Minibinder variants against a PPOX class F420-dependent oxidoreductase

The target is a PPOX class F420-dependent oxidoreductase from Nitrososphaerota, possibly a single domain of the protein.

Target sequence: MSIKLPEKICKLIDDKNLAHFATLKKDGSPHVAPVWIDRDGDTILINTTSSRLKYKNVQNDKRVSLSIADYKDPYTWASIIGEVVELSSVDAETHIDKMSQKYLGIPKFPWKNPTESRKMIKIIPIIAKHS

Starting binder, 80 residues: GDLVVPLSRRHARRLEEAFRIALAADREIGDADSARATAEITVILRGAQTSGEARISPDQREVFTYAYLGDASDQDLDDE

The predicted pose of the binder on its target:
């Protein structure tokens, strides 16, 4: 079921590119928003909080997709159909700091809100295509 | 060309706070080039709290974009 991510897609995820993360609302309609993206091997990682619609959506429906374009070259891009396999709190605070370092150059994520629970969404790729 | 980004007072204040934290970190490790760039954006965001917009030059666009969209989930767009 899970595929190995093509090397070109791994590079798109590893570089400082934004991804557009599509999830399904309770009524089946789509929601899409920009996100920071990471991976662990072929597992895609998205960091969010428990209060966000993207998190609530994936609690209800695990089907997701991602679009990633190179920030500097819009003709280099990928499309990924994925499935959420884990929602985790355990390493989520450490992970958002990693993402802060990647995208902002800041060792600690600056917008931590102690009233919210940080969550990591783990996604396996089902179909992945690139330009 | 400069990008003019509309910002609510609340959003501009949150972004400014993040860049102030980044500025303090830059100064602590002695990264003068990063500290200068971060300070410039901090000033822009402070002004945006009054004017309602940030004027972002081409060389500031990338780091501003990552900060702006990295906190997108904190906007009410997700609460439909």
């Amino acid at each position: 079921m899970s595929i190995k991510l093509p090397e070109k897609i791994c590079k798109l995820i590893d570089d400082k590119n934004l991804a557009h993360f599509a999830t399904l609302k309770k009524d089946g309609s789509p929601h899409v928003a920009p996100v920071w993206i990471d991976r662990d091997g072929d597992t895609i990682l998205i960091n969010t909080t428990s209060s966000r619609l993207k998190y609530k959506n994936v609690q209800n429906d695990k089907r997701v997709s991602l679009s990633i374009a190179d920030y500097k070259d819009p003709y280099t891009w990928a499309s990924i159909i994925g499935e959420v396999v884990e929602l985790s709190s355990v390493d989520a605070e450490t992970h958002i700091d990693k993402m802060s370092q990647k995208y902002l150059g800041i060792p600690k994520f600056p917008w931590k809100n102690p009233t919210e629970s940080r969550k990591m969404i783990k996604i396996i790729p089902i179909i992945a295509k690139h330009s | 060309g400069d990008l003019v980004v509309p910002l609510s007072r609340r959003h501009a204040r949150r972004l400014e706070e993040a860049f102030r934290i980044a500025l303090a970190a830059d100064r602590e490790i002695g990264d003068a080039d990063s500290a200068r760039a971060t300070a410039e954006i901090t000033v822009i965001l402070r002004g945006a709290q009054t004017s309602g917009e940030a004027r972002i030059s081409p060389d500031q666009r990338e780091v501003f974009t990552y900060a702006y969209l990295g906190d997108a989930s904190d906007q009410d767009l997700d609460d439909e």

The site on the target combines nonpolar surface around Leu18, Pro34, Trp36 and Tyr103, a loop running from Ile106 to Trp111, and a basic region around Arg52. The binder meets it with helix 1, helix 3 and its C-terminal tail. All structures and outcomes here are computed, and none has been checked by experiment. Every substitution is in the binder, and each design is compared with the baseline, the best design up to that point.

Design 1. Tyr66 to Asn. In helix 3, Tyr66 lies against target Lys16, Leu18 and Tyr103 and hydrogen bonds to the Lys16 backbone. Predicted binding is reduced. The binder can no longer be placed reliably, so its new contacts are unknown, but a small amide probably cannot fill the space of the ring.

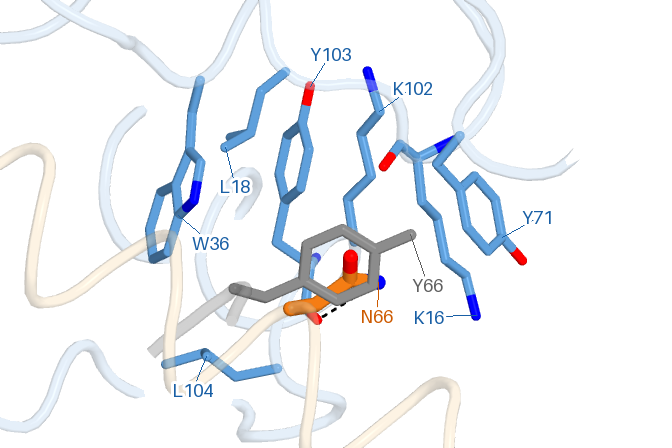
Tyr66 to Asn, with the old side chain gray, the new one orange and target residues, including Lys16, Leu18 and Tyr103, blue. These views use one predicted model apiece and draw its polar contacts as dashes; the description keeps to bonds found in a majority of the models.

Design 2. Asp74 to Thr and Asp79 to Leu. Asp74 rests on target Arg52, while Asp79 has no stable partner. Computed binding stays about level. The binder shifts and its Glu62 backbone gains a hydrogen bond to target Tyr71, but neither new side chain settles on the target.

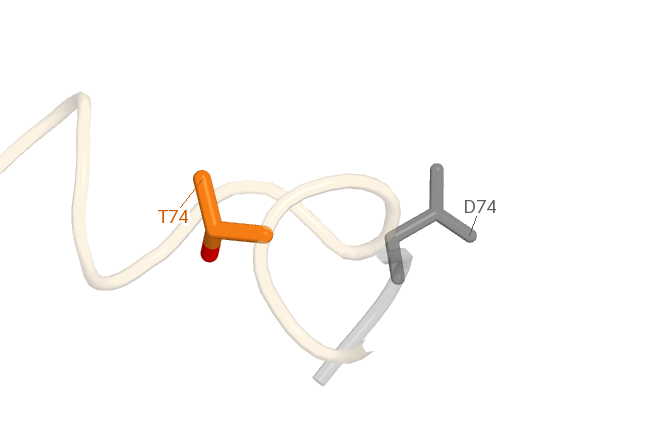
Asp74 to Thr, with the old binder overlaid on the new pose and no target residue near enough to draw.

Design 3. Asp26 to Tyr. This helix 1 aspartate makes no lasting contact with the target. The modelled interface improves greatly, and Tyr26 enters the baseline. The ring covers target Ile106, and the residue hydrogen bonds to the target Leu104 backbone. The binder also shifts: its Ala25 reaches target Ile106, and its Ala18 and Ile21 gain contacts with target Trp111 as its Arg14 and Leu15 lose theirs. A ring likely suits this nonpolar patch better than a short carboxylate.

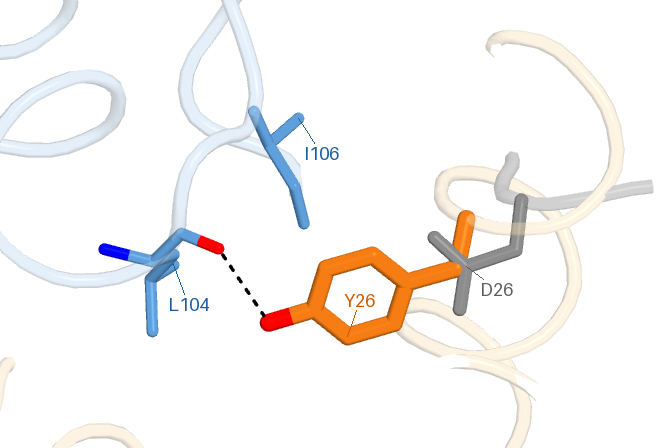
Asp26 to Tyr beside target Leu104 and Ile106, with the old binder overlaid on the new pose.

Design 4. Tyr66 to Glu. In this baseline the ring touches target Lys16, Leu18, Tyr71 and Tyr103. Computed binding goes down sharply. Glu66 keeps only target Tyr103, and binder Thr65 leaves target Tyr71. Lost packing and a charge in largely nonpolar surroundings probably both contribute.

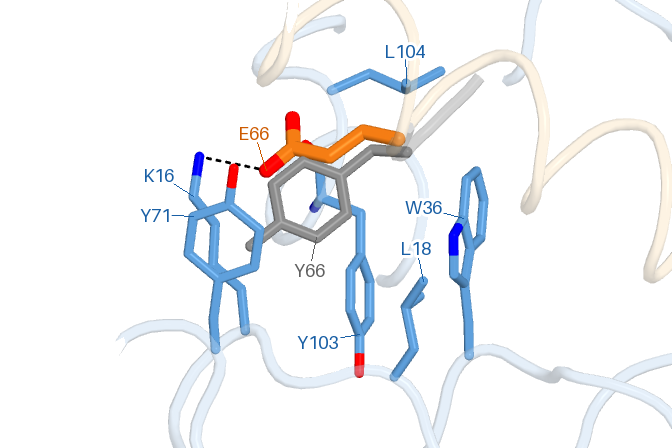
Tyr66 to Glu among target Lys16, Leu18, Tyr71 and Tyr103.

Design 5. Leu69 to Val. The leucine, in helix 3, sits on target Leu18 and Pro34. The predicted effect is positive, and Val69 is carried forward. Valine keeps both partners and adds target Val35 and Trp36, perhaps because a shorter side chain lets the helix sit closer to that strand.

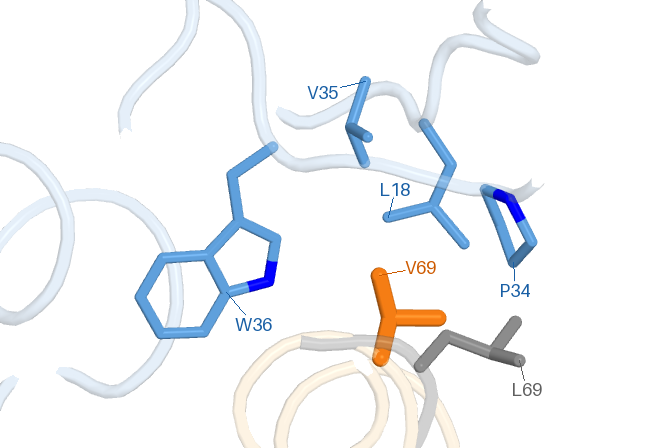
Leu69 to Val against target Leu18, Pro34, Val35 and Trp36.

Design 6. Asp71 to Tyr and Asp78 to Phe. Asp71 in helix 3 touches target Trp111, and Asp78 in the tail touches target Leu53. The pair is predicted to strengthen binding greatly, and both join the baseline. Binder Tyr71 stays on target Trp111, while Phe78 lies over target Ala33 and Pro34, its backbone bonded to target His31. Binder Gln75 and Asp79 gain contacts with target Arg52 and Leu53, respectively. Aromatic rings plausibly fit these surfaces better than acids, though this design cannot apportion the gain.

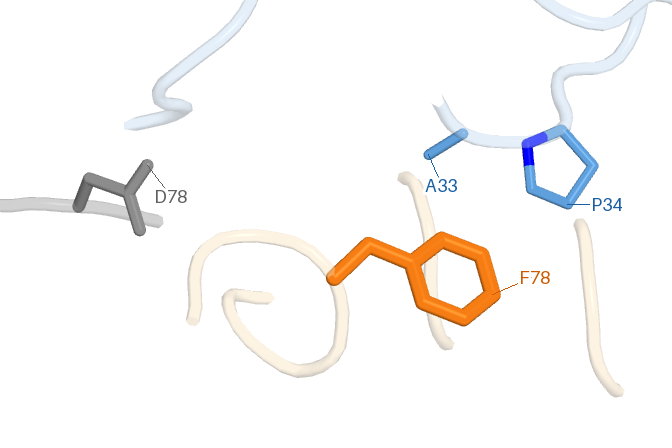
Asp78 to Phe near target Ala33 and Pro34, with the old binder overlaid on the new pose.

Design 7. Ala22 to Val. This helix 1 alanine only grazes target Ile106 and Trp111. Predicted binding is essentially unchanged, so alanine stays. Valine reaches target Pro110 and Trp111, but the added contact brings no evident benefit.

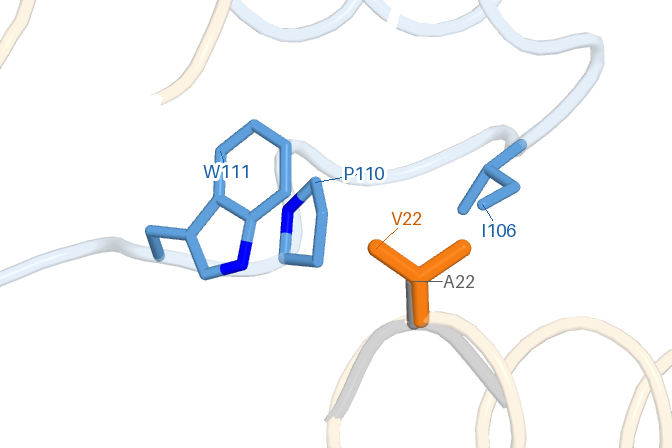
Ala22 to Val near target Ile106, Pro110 and Trp111.

Design 8. Ala67 to Pro. The alanine lies against target Trp111. The modelled interface deteriorates severely, and no dependable pose emerges. Proline lacks the backbone hydrogen that a helix needs, so it probably distorts helix 3 right beside binder Tyr66.

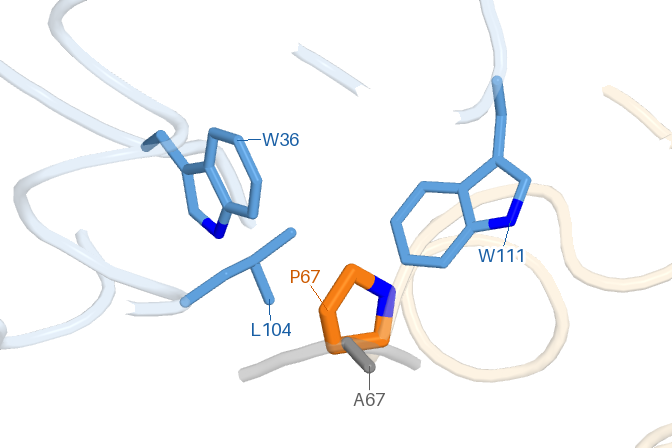
Ala67 to Pro with target Trp36, Leu104 and Trp111.

Design 9. Tyr66 to Arg. Besides its ring contacts, Tyr66 hydrogen bonds to the target Lys16 backbone and, through its own backbone, to target Trp36. Computed binding goes down. Arginine preserves both bonds but loses target Leu18 and Tyr71, and it puts a positive charge near that of target Lys16. The hydrogen bonds alone appear insufficient.

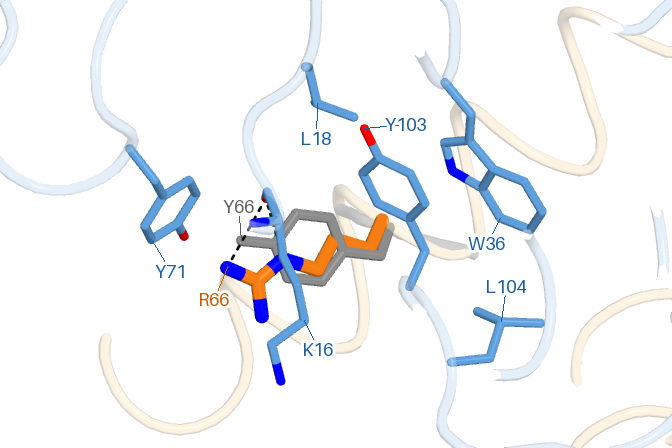
Tyr66 to Arg among target Lys16, Leu18, Trp36 and Tyr103.

Design 10. Asp74 to Ile and Gln75 to Asp. Asp74 forms a salt bridge with target Arg118 and touches target Phe109, and both binder residues bond to target Arg52 through their backbones. The predicted effect is negative. Ile74 moves to target Trp36 and Thr48, and Asp75 takes over the salt bridge. Binder Phe78 loses its contacts, which may explain the decline.

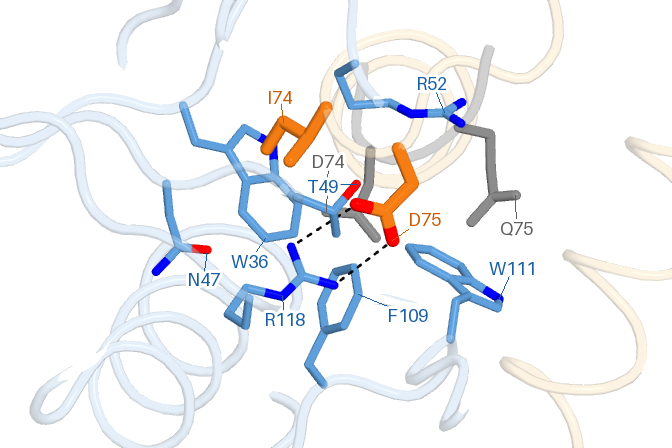
Asp74 to Ile and Gln75 to Asp near target Trp36, Arg52, Phe109 and Arg118.

Design 11. Tyr26 to His. The tyrosine contacts target Leu104 and Ile106 and bonds to the Leu104 backbone. Computed binding holds about steady, and the baseline keeps Tyr26. Histidine retains only the Ile106 contact, suggesting that a ring on that side chain matters more than the hydrogen bond.

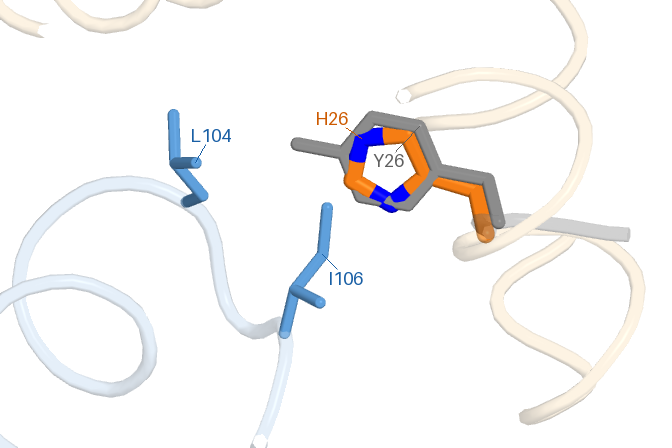
Tyr26 to His beside target Leu104 and Ile106.

Design 12. Asp79 to Ile. Asp79 now rests on target Arg52 and Leu53, with a salt bridge to the first and a hydrogen bond to the backbone of the second. The substitution is predicted to weaken binding. Isoleucine finds no stable partner, and binder Phe78 loses target His31 and Pro34. The aspartate seems to hold the tail in place.

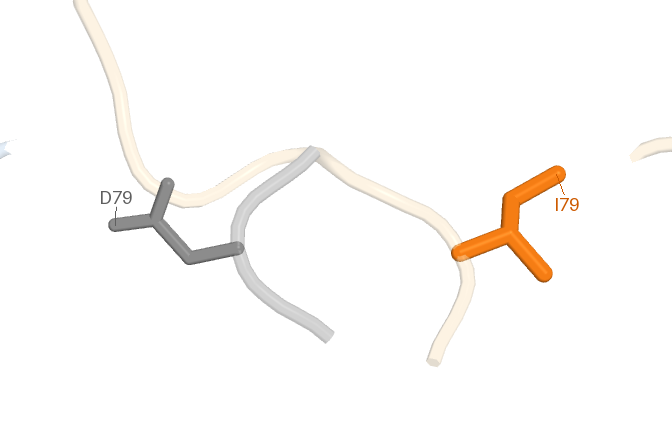
Asp79 to Ile, with the old binder overlaid on the new pose and no target residue within drawing range.

Design 13. Asp79 to Gln. Here a neutral polar group replaces the carboxylate that pairs with target Arg52. Predicted binding is reduced. Glutamine also fails to engage, and binder Phe78 comes away. Binder Asp76 pairs with target Arg52 instead, as it does with Ile79, without making up the loss. Position 79 apparently needs more than polarity, most likely the charge.

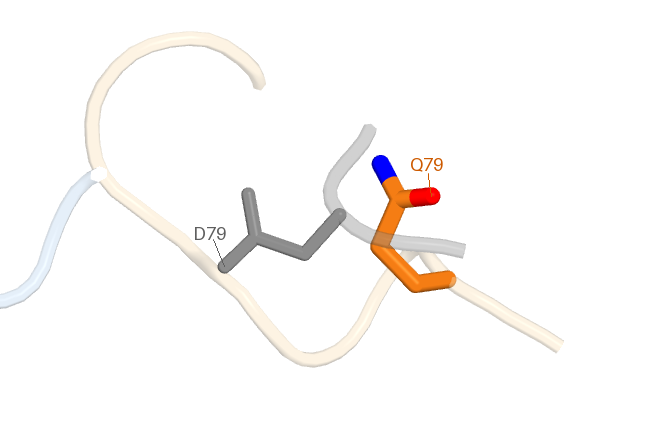
Asp79 to Gln, with the old binder overlaid on the new pose and no target residue close enough to show.

Design 14. Tyr66 to Ile. The ring spans target Lys16, Leu18, Tyr71 and Tyr103. The modelled interface deteriorates. Isoleucine touches target Lys16, Trp36 and Tyr103 but gives up target Leu18 and Tyr71 and the bond to the Lys16 backbone. Nonpolar character without tyrosine's reach seems inadequate.

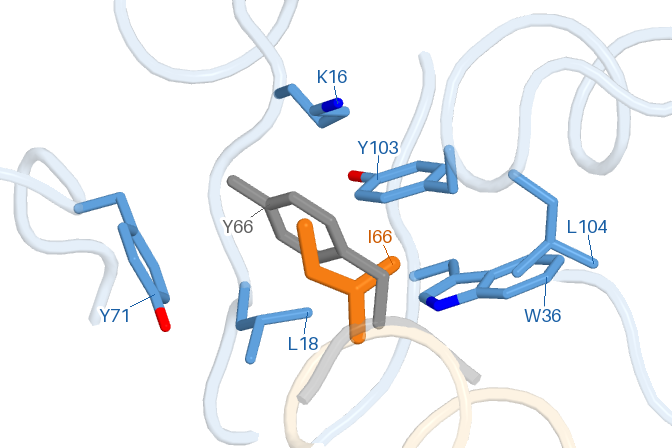
Tyr66 to Ile among target Lys16, Leu18, Trp36 and Tyr103.

Design 15. Tyr26 to Ile and Tyr66 to Val. Tyr26 covers target Leu104 and Ile106, and Tyr66 sits among target Lys16, Leu18, Tyr71 and Tyr103. Computed binding falls steeply. Ile26 keeps only target Ile106, while Val66 keeps target Tyr103 and its backbone bond to target Trp36. Thinner packing on both helices is the likely cause, although the two effects are not separated.

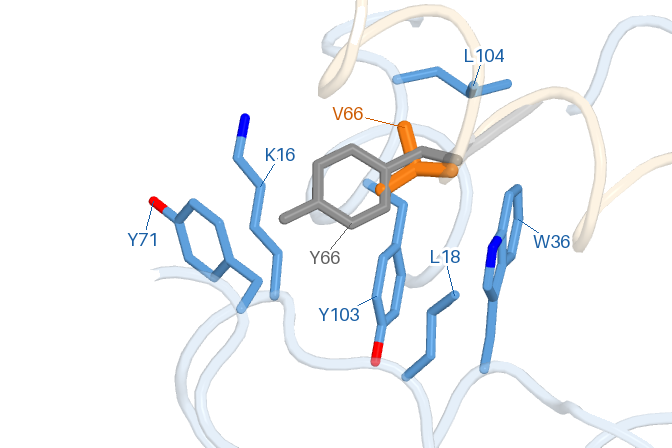
Tyr66 to Val among target Lys16, Leu18, Trp36 and Tyr103.

Design 16. Ile21 to Lys. This helix 1 isoleucine leans on target Pro110 and Trp111. The predicted effect is about neutral, and Ile21 remains. Lysine still touches Trp111, presumably with its hydrocarbon stem, and the Pro110 contact appears dispensable.

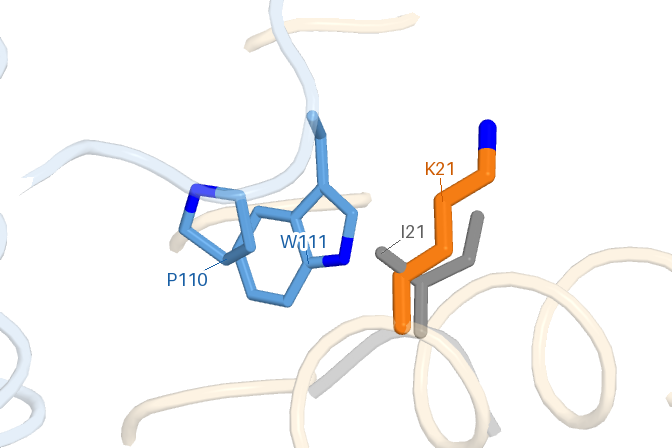
Ile21 to Lys beside target Pro110 and Trp111.

Design 17. Gln75 to Trp and Asp76 to Gln. The Gln75 backbone bonds to target Arg52, which Asp76 only brushes. Together they are predicted to weaken binding. Trp75 reaches target Asn113 and the Trp111 backbone, and Gln76 reaches target Arg52 and the Ser51 backbone. However, binder Phe78 loses target His31 and Ala33, and binder Asp79 no longer rests against target Arg52, losses that may outweigh the gains.

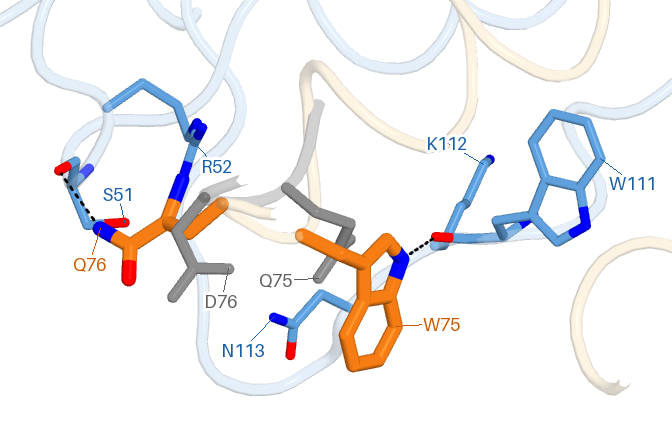
Gln75 to Trp and Asp76 to Gln near target Ser51, Arg52, Trp111 and Asn113.

Design 18. Tyr71 to Arg. This binder tyrosine lies on target Trp111. Computed binding goes down. Arginine keeps that contact, yet binder Phe78 loses target His31, Ala33 and Pro34. The ring at position 71 may therefore help to orient the tail.

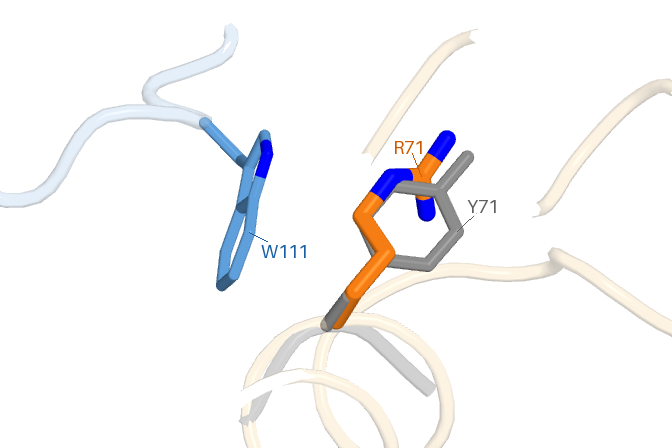
Binder Tyr71 to Arg against target Trp111.

Design 19. Tyr71 to Met and Gln75 to Asp. Binder Tyr71 contacts target Trp111, and the Gln75 backbone bonds to target Arg52. Predicted binding is greatly reduced. Methionine stays on Trp111, but Asp75 has no steady partner, binder Ser73 loses its bond to target Lys54, and binder Phe78 loses target His31 and Ala33. The tail appears to loosen, and neither substitution can be blamed alone.

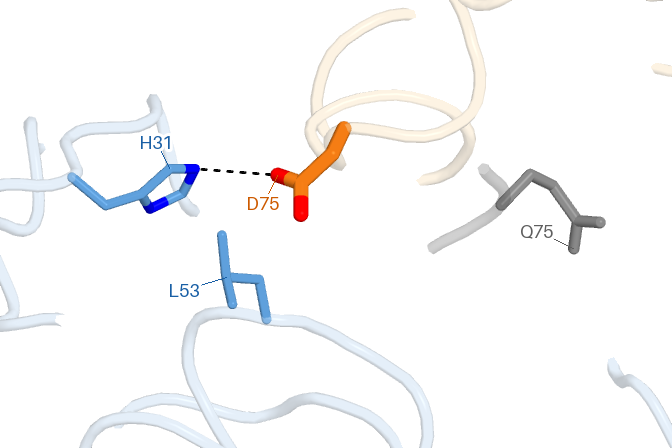
Gln75 to Asp with target His31 and Leu53, the old binder overlaid on the new pose.

The best design overall is design 6, which carries Asp26 to Tyr, Leu69 to Val, Asp71 to Tyr and Asp78 to Phe. Its interface is modelled with confidence, and its predicted binding is far better than that of the start.

Final sequence: GDLVVPLSRRHARRLEEAFRIALAAYREIGDADSARATAEITVILRGAQTSGEARISPDQREVFTYAYVGYASDQDLFDE

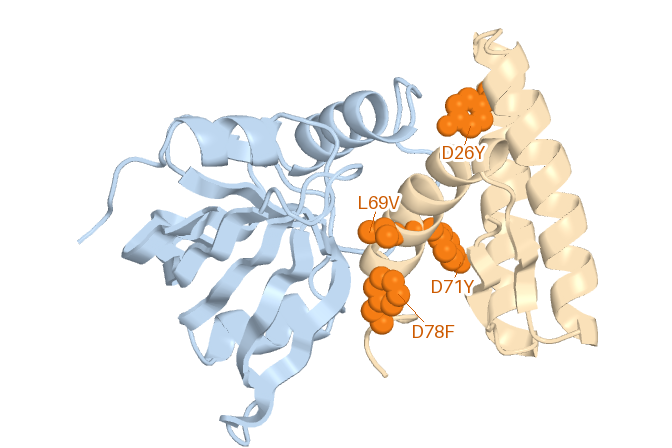
The whole final complex, with the target pale blue, the binder pale orange and side chains that differ from the start as orange spheres.

The predictions favor a binder that lays aromatic rings on this target's nonpolar patches. In helix 3, they prefer tyrosine at 66 to every replacement tried, for its reach across target Lys16, Leu18, Tyr71 and Tyr103. They also favor a compact valine at 69 against target Leu18, Pro34 and Val35, and tyrosine at 71 on target Trp111. In helix 1, either tyrosine or histidine at 26 serves against target Ile106, while positions 21 and 22 tolerate the changes tried.

Toward the C-terminus, the favored arrangement puts Phe78 on target Ala33 and Pro34, with Asp79 paired to target Arg52 and Asp74 to target Arg118. The predictions argue against proline at 67, nonaromatic residues at 66 or 71, and loss of the acid at 79. They also disfavor nearby substitutions that gain local contacts while pulling Phe78 from its place.